Scientist: A phenylalanine sits on a helix of this target, right beside a glutamate, in a site that mixes greasy and acidic side chains. The target is an acyl carrier protein from Burkholderiaceae: MAITTEDVVDVFRRVFRQEIDISLDIPILDSGLKLESLRMMRALIEIQDLLGYELELENAFELFSLSINEFVEKLNTNNPVKTA

The starting binder is a nanobody, numbered sequentially rather than by an antibody scheme: QVQLVESGGGLVQAGGSLRLSCAASGFISLRSLVWWYRQAPGKEREWVAAINLRNGDSWYADSVKGRFTISRDNAKNTVYLQMNSLKPEDTAVYYCNVIQILTSRTVEEYWGQGTQVTVSA

The two are predicted to dock like this:
Amino acid sequence: MAITTEDVVDVFRRVFRQEIDISLDIPILDSGLKLESLRMMRALIEIQDLLGYELELENAFELFSLSINEFVEKLNTNNPVKTA
Amino acid sequence: QVQLVESGGGLVQAGGSLRLSCAASGFISLRSLVWWYRQAPGKEREWVAAINLRNGDSWYADSVKGRFTISRDNAKNTVYLQMNSLKPEDTAVYYCNVIQILTSRTVEEYWGQGTQVTVSA
């Protein structure tokens, strides 16, 4: 299931409880989000539910070092082939 | 059950160095992320550095890049924060945080008690 940048921004705003404009082109780590470790985990858990496949949560910092544009592209293209 | 104990804080002059330690009691799997946070009086807690215990990859907040280094010694269940070129604005209580990943949907979080770092002008 493909996700959009809007999906990710909505998850981040709700999970991090911040109503800031989040740049799509800078690393998420540099975005102004107050990156609490447990909220980063919750955000990734919600995003894996939207994708329909499981993320490796220990890769959180690698993923958050991406921009939102890169994050969305990577996760949509990394979707493993699964038959229902 | 995991308990985290920070140590190595203290009073230091600007330009000086300190090394913080976060020692874990109990078992910590390599499927863990370890963070250093800091909180100055009247401010919100902010992340400073993080490390992936499995591969040693590390990340830093912009305010400390080039000055602070996070490292690990997995055999000793210990993570370190080397703080160089300290500035008065680095004054804060520094906390160790461990996220231990149990499944793709569940984690455990542990916090230490914090260690005070005070940098005088």
């Amino acid at each position: 299931m493909a996700i959009t940048t809007e999906d990710v921004v909505d998850v981040f705003r709700r999970v991090f409880r911040q109503e800031i404009d989040i740049s799509l082109d800078i690393p998420i780590l540099d975005s102004g989000l107050k990156l609490e470790s447990l909220r980063m985990m919750r955000a990734l858990i919600e995003i894996q539910d939207l994708l329909g496949y499981e993320l490796e949560l220990e890769n959180a910092f690698e993923l958050f070092s991406l921009s939102i544009n890169e994050f969305v592209e990577k996760l949509n293209t990394n979707n493993p082939v699964k038959t229902a | 059950q995991v308990q985290l104990v920070e140590s190595g804080g203290g009073l230091v002059q600007a330009g000086g160095s300190l090394r913080l330690s976060c020692a874990a009691s109990g078992f910590i799997s390599l499927r863990s992320l370890v963070w250093w946070y800091r909180q100055a009086p009247g401010k919100e807690r902010e992340w400073v550095a993080a490390i992936n215990l499995r591969n040693g990859d590390s990340w830093y907040a912009d305010s400390v890049k080039g000055r602070f280094t996070i490292s690990r010694d997995n055999a000793k269940n210990t993570v370190y924060l080397q703080m160089n070129s300290l500035k008065p604005e680095d004054t804060a209580v520094y906390y160790c945080n461990v996220i231990q990943i149990l499944t793709s949907r569940t984690v455990e979080e542990y916090w230490g008690q914090g260690t005070q770092v005070t940098v005088s002008a």

How do they meet?

Colleague: Every structure and change in binding here is predicted, not measured. That phenylalanine, the target's Phe61, lies against the binder's Trp35, Trp47, Ala50 and Trp59. CDR1 and CDR2 reach the target's loop residue Glu58, while CDR3 runs along the helix bearing Ser37, Leu38 and Met41. This design is the first template, the best so far, against which variants are compared.

Scientist: What does Arg31→Ser + Thr106→Pro do, in CDR1 and CDR3?

Colleague: The variant is far less likely to bind, by the model. Arg31 lies along the target's Glu58 and forms a salt bridge with it, whereas serine hardly reaches it. Position 106 has no lasting contact either way, but proline could distort CDR3, so either mutation may be responsible.

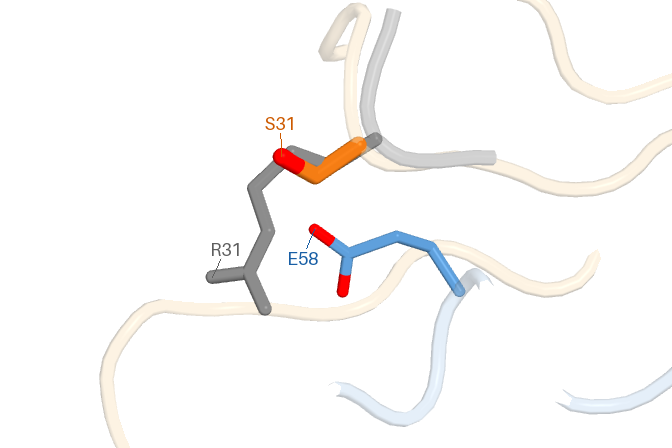
Arg31→Ser beside the target's Glu58, with the old side chain gray, the new one orange and target residues blue. Only one of the repeated predictions is pictured each time, with dashes for its possible hydrogen bonds; the discussion ignores those that don't recur across predictions.

Scientist: And Asn52→Gln + Gln100→Asn, in CDR2 and CDR3?

Colleague: The predicted chance of binding hardly moves. Asn52 hydrogen-bonds to the backbone of the target's Glu58, and the longer glutamine rests against that residue instead, perhaps a fair exchange. Neither amide at 100 holds onto the target.

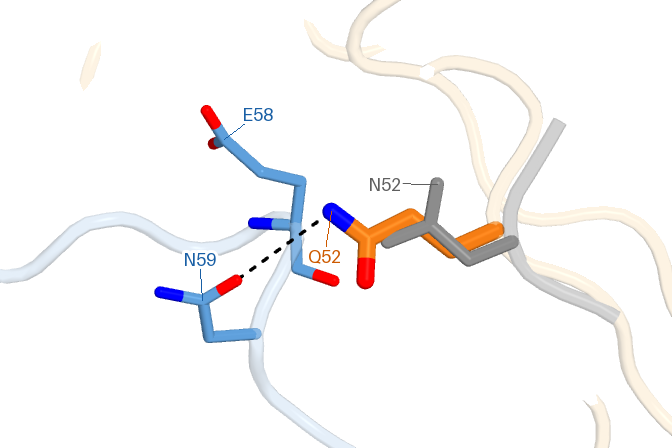
Asn52→Gln with the target's Glu58 and Asn59.

Scientist: What about Asp57→Leu in CDR2?

Colleague: The model makes this variant more likely to bind, and it becomes the template. Aspartate puts a negative charge near the target's Glu62, while leucine packs against that glutamate. Replacing repulsion with contact probably explains the gain. The binder's Trp47 also picks up the target's Leu35, and its Asn52 bonds to the target's Asn59.

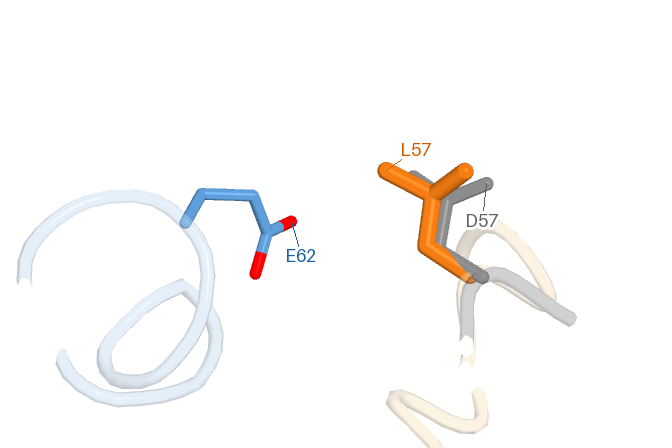
Asp57→Leu next to the target's Glu62.

Scientist: How does Arg31→Lys + Arg105→Tyr fare, in CDR1 and CDR3?

Colleague: It is about as likely to bind as the template, by the model. Lys31 still lies against the target's Glu58, without the salt bridge. Tyr105 trades a salt bridge to the target's Asp49 for a hydrogen bond, and leans on its Ile45, Gln48 and Glu54. The added packing may offset the lost charge pairs, or those pairs may matter little.

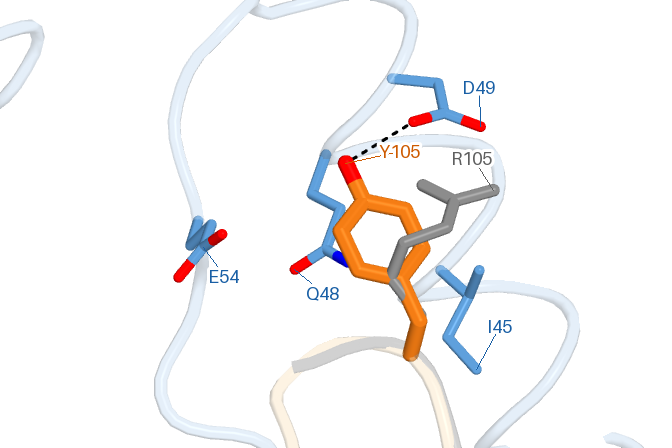
Arg105→Tyr among the target's Ile45, Gln48, Asp49 and Glu54.

Scientist: Suppose CDR2 takes Ala50→Pro + Leu57→Val.

Colleague: Binding becomes less likely in the model. Proline touches the target's Phe61 as alanine does, but the shorter valine only grazes its Glu62. The binder's Asn52 loses hydrogen bonds to the target's Asn59 and Glu62, and its Arg54 loses a salt bridge to Glu56. The loop seems unsettled, though either mutation could be the cause.

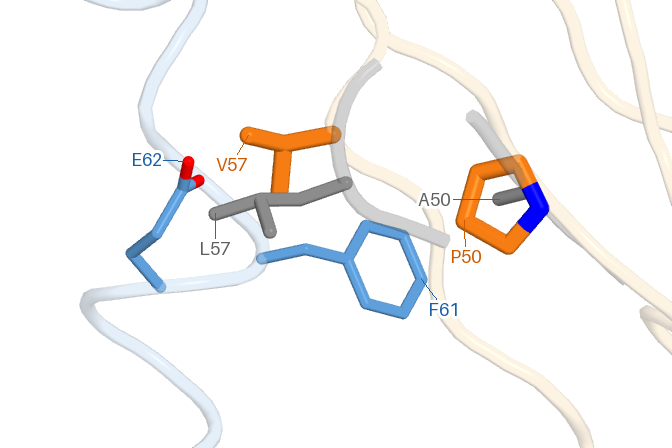
Ala50→Pro + Leu57→Val with the target's Phe61 and Glu62.

Scientist: And Ser104→Asn + Glu109→Asp, both in CDR3?

Colleague: That pair is also less likely to bind, by the model. Asn104 keeps serine's hydrogen bonds to the target's Gln48 and Glu54 and adds one to the backbone of its Leu55. Asp109 still touches the target's Leu38 but loses the bond to Ser37, as does the binder's Tyr37. Asn52 in CDR2 sheds bonds too. The shorter acid is a plausible culprit, but is not tested alone.

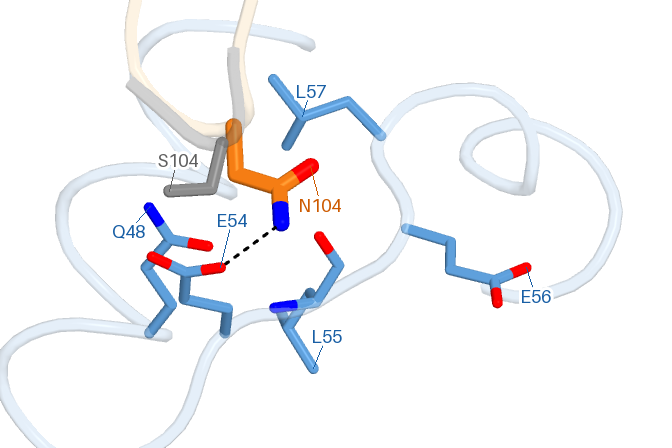
Ser104→Asn near the target's Gln48, Glu54, Leu55, Glu56 and Leu57.

Scientist: What does Ser104→Leu do by itself?

Colleague: It lowers the predicted likelihood of binding. The backbone bond to the target's Gln48 survives, as does packing against Glu54, but leucine has no hydroxyl to bond with that glutamate. It apparently offers too little in return.

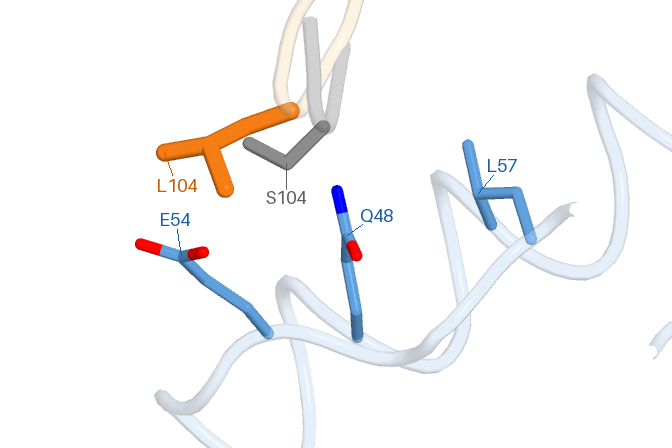
Ser104→Leu with the target's Gln48, Glu54 and Leu57.

Scientist: How about Arg54→Asn in CDR2?

Colleague: The model sees no real difference in the chance of binding. Arginine forms salt bridges with the target's Glu56 and Glu58, while asparagine merely brushes Glu58. Charge pairs at a surface compete with water, which may be why losing these costs so little.

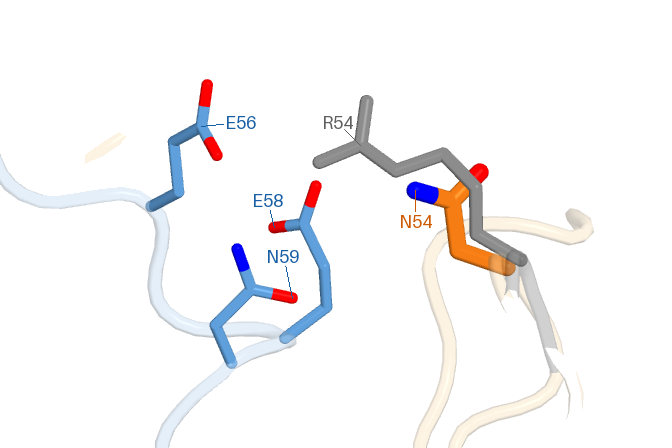
Arg54→Asn near the target's Glu56, Glu58 and Asn59.

Scientist: And Leu33→Phe in CDR1?

Colleague: Binding is neither more nor less likely, by the model. The ring keeps leucine's contact with the target's Glu58 and extends to Met41 and Phe61. However, the binder's Arg31 stops packing against Glu58, and its Asn52 loses bonds to Glu58 and Asn59. The gains may be cancelled by displaced neighbours.

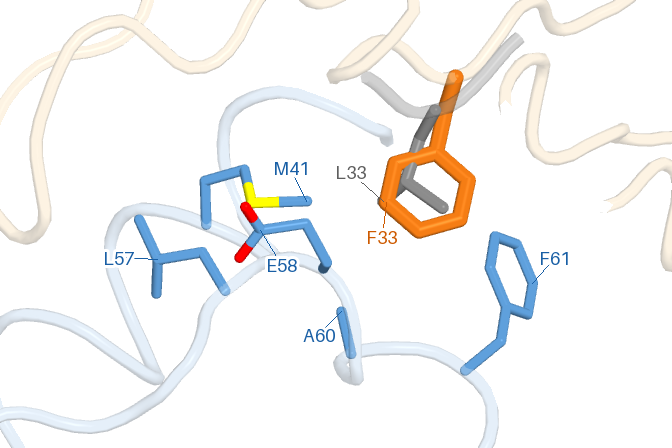
Leu33→Phe among the target's Met41, Leu57, Glu58, Ala60 and Phe61.

Scientist: What happens with Arg105→Asn in CDR3?

Colleague: The predicted odds of binding stay level. The salt bridge to the target's Asp49 disappears, and asparagine makes only glancing contact with its Ile45 and Gln48. With so little replacing it, that bridge looks dispensable.

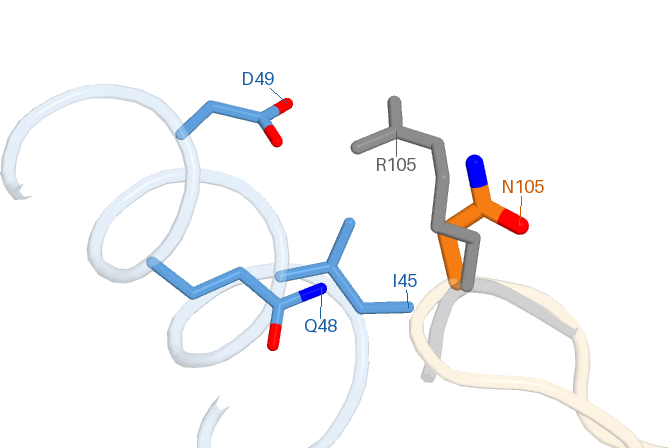
Arg105→Asn with the target's Ile45, Gln48 and Asp49.

Scientist: And Asn97→Arg + Val107→Leu, in the same loop?

Colleague: By the model, this variant is much less likely to bind. Asn97 hydrogen-bonds to the target's Ser37, whereas arginine finds no stable partner. Leu107 sits against the target's Met41 just as valine does, and the binder's Trp47 loses the target's Leu35. A long, charged side chain may fit poorly at 97, though the leucine cannot be cleared.

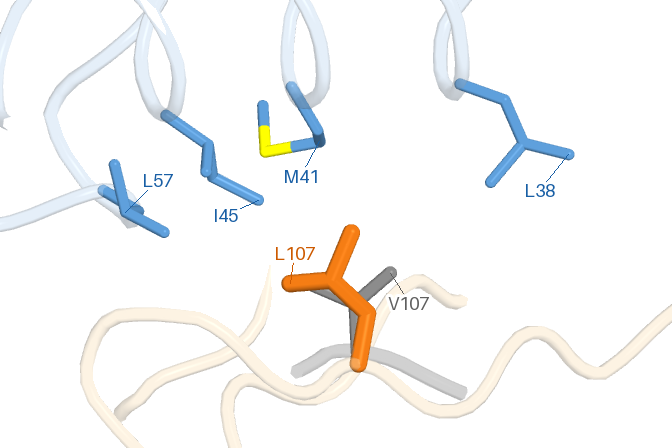
Val107→Leu beside the target's Leu38, Met41, Ile45 and Leu57.

Scientist: What about Arg105→Lys?

Colleague: It leaves the modelled chance of binding essentially unchanged. Lysine keeps the positive charge and the salt bridge to the target's Asp49, at a position that already appears tolerant.

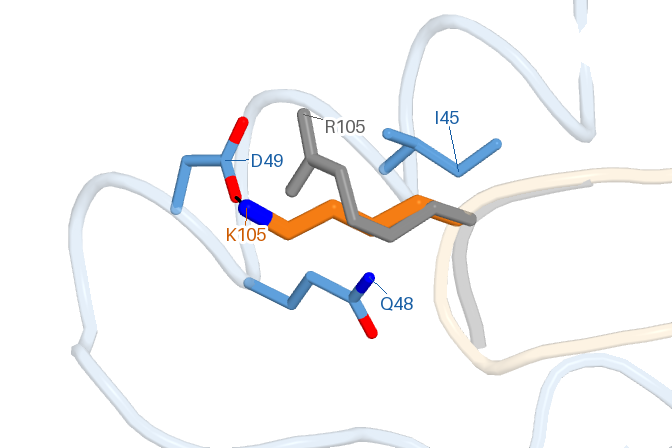
Arg105→Lys with the target's Ile45, Gln48 and Asp49.

Scientist: Back in CDR2, what does Asn52→Ser do?

Colleague: The variant is less likely to bind, the model says. In this template, Asn52 bonds to the target's Glu58 backbone, Asn59 and Glu62, and serine keeps none of these. The binder's Tyr37 also loses a bond to the target's Ser37. Since glutamine is tolerated on the earlier template, serine may simply be too short.

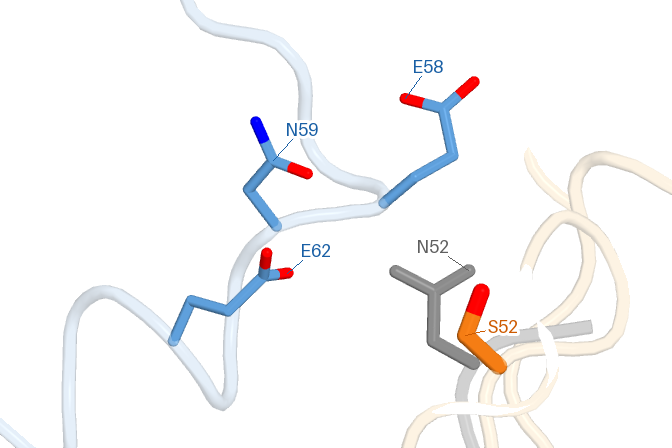
Asn52→Ser facing the target's Glu58, Asn59 and Glu62.

Scientist: And Asn52→Glu + Asn55→Glu, also in CDR2?

Colleague: Predicted binding becomes less likely. Glu52 gives up asparagine's hydrogen bonds and scarcely meets the target's Glu58, while Glu55 loses the bond that Asn55 makes to the target's Glu62. The binder's Arg54 also lets go of Glu56. Amides can donate hydrogen bonds to this acidic patch, whereas added carboxylates are probably repelled, though their separate effects are unknown.

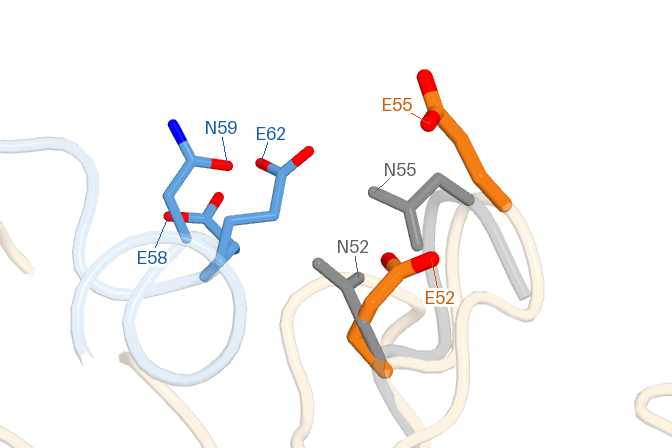
Asn52→Glu + Asn55→Glu opposite the target's Glu58, Asn59 and Glu62.

Scientist: How does Trp35→Asn fare, in CDR1?

Colleague: The model rates it about equally likely to bind. Tryptophan covers the target's Leu35, Ser37, Met40 and Phe61, while asparagine only hydrogen-bonds to Ser37. The binder's Tyr37, Asn97 and Glu109 lose bonds to that serine, although its Leu33 now reaches Phe61 and its Trp59 reaches the target's Leu29. The contacts don't readily explain so little effect.

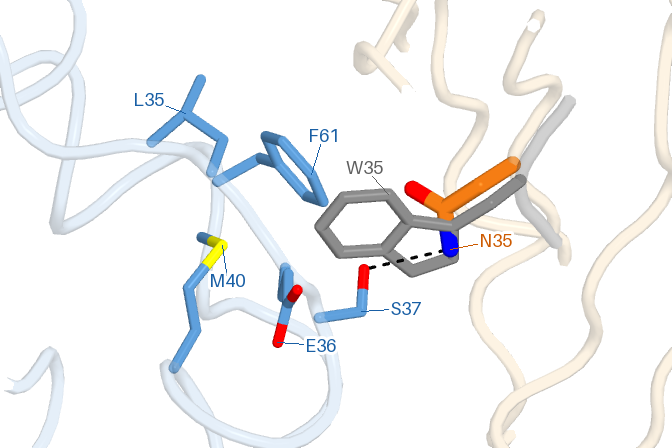
Trp35→Asn with the target's Leu35, Glu36, Ser37, Met40 and Phe61.

Scientist: What about Leu33→Ile + Ser104→Trp, in CDR1 and CDR3?

Colleague: This variant is more likely to bind, by the model, and becomes the template. Ile33 keeps contact with the target's Glu58 and adds Phe61. Trp104 retains the backbone bond to the target's Gln48 and packs against Glu54, losing serine's hydrogen bond to it. Leucine at 104 has the same partners yet fares worse, so either the broad ring makes better use of that surface or isoleucine supplies the gain. Neither mutation is tested alone.

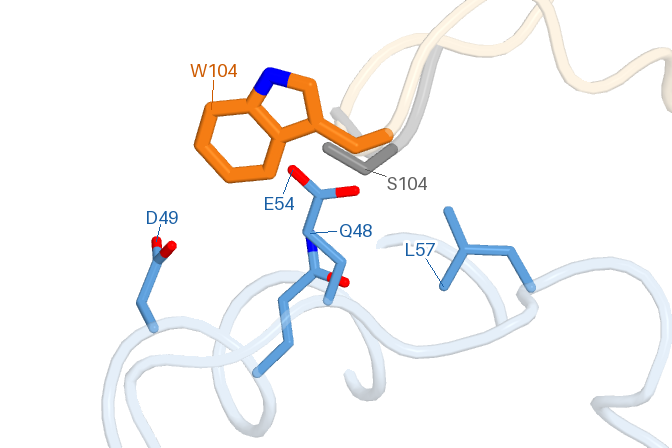
Ser104→Trp beside the target's Gln48, Asp49, Glu54 and Leu57.

Scientist: And Ile99→Met in CDR3?

Colleague: The predicted likelihood of binding holds steady. Methionine lies against the target's Ser37, Leu38 and Met41 as isoleucine does, though the binder's Glu109 slips off Leu38. Either hydrophobic side chain seems to suit this patch.

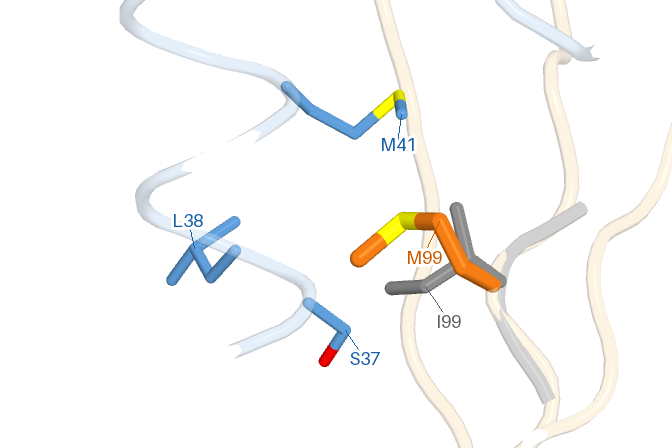
Ile99→Met against the target's Ser37, Leu38 and Met41.

Scientist: Which design comes out best?

Colleague: The one carrying Leu33→Ile + Asp57→Leu + Ser104→Trp. By the model, it is more likely to bind than the starting design, and its interface is confidently predicted. Its sequence is: QVQLVESGGGLVQAGGSLRLSCAASGFISLRSIVWWYRQAPGKEREWVAAINLRNGLSWYADSVKGRFTISRDNAKNTVYLQMNSLKPEDTAVYYCNVIQILTWRTVEEYWGQGTQVTVSA

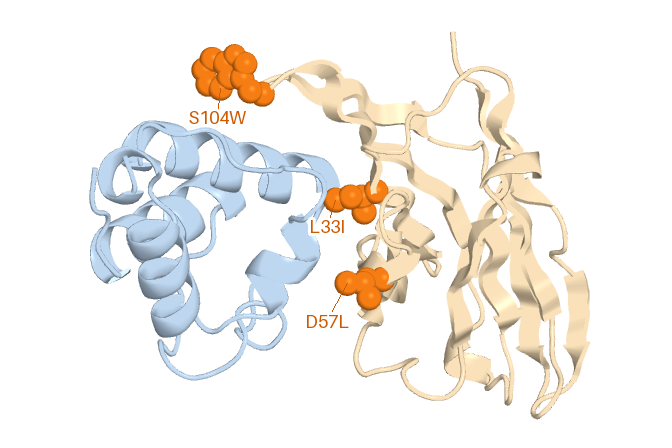
The final complex, with the target pale blue, the binder pale orange and side chains that differ from the start as orange spheres.

Scientist: So what does this target want from a binder?

Colleague: The predictions favor hydrophobic cover for the target's Phe61, supplied by the binder's Ile33, Trp35, Trp47, Ala50 and Trp59, although Trp35 proves replaceable. The binder's Ile99 and Val107 do the same along the target's Met41 helix, and its Tyr37, Asn97 and Glu109 hydrogen-bond to the target's Ser37.

Facing the target's Glu58 and Glu62, the model prefers leucine to aspartate at binder position 57, an amide at 52, and possibly a long side chain at 31. Tryptophan at 104 is favored in company with Ile33, while the salt bridges from binder positions 54 and 105 each appear optional.

The predictions argue against acids in CDR2, serine at 52 and leucine at 104. Serine at 31, proline at 50 or 106, valine at 57, arginine at 97 and aspartate at 109 also deserve caution, though each is seen only alongside another mutation.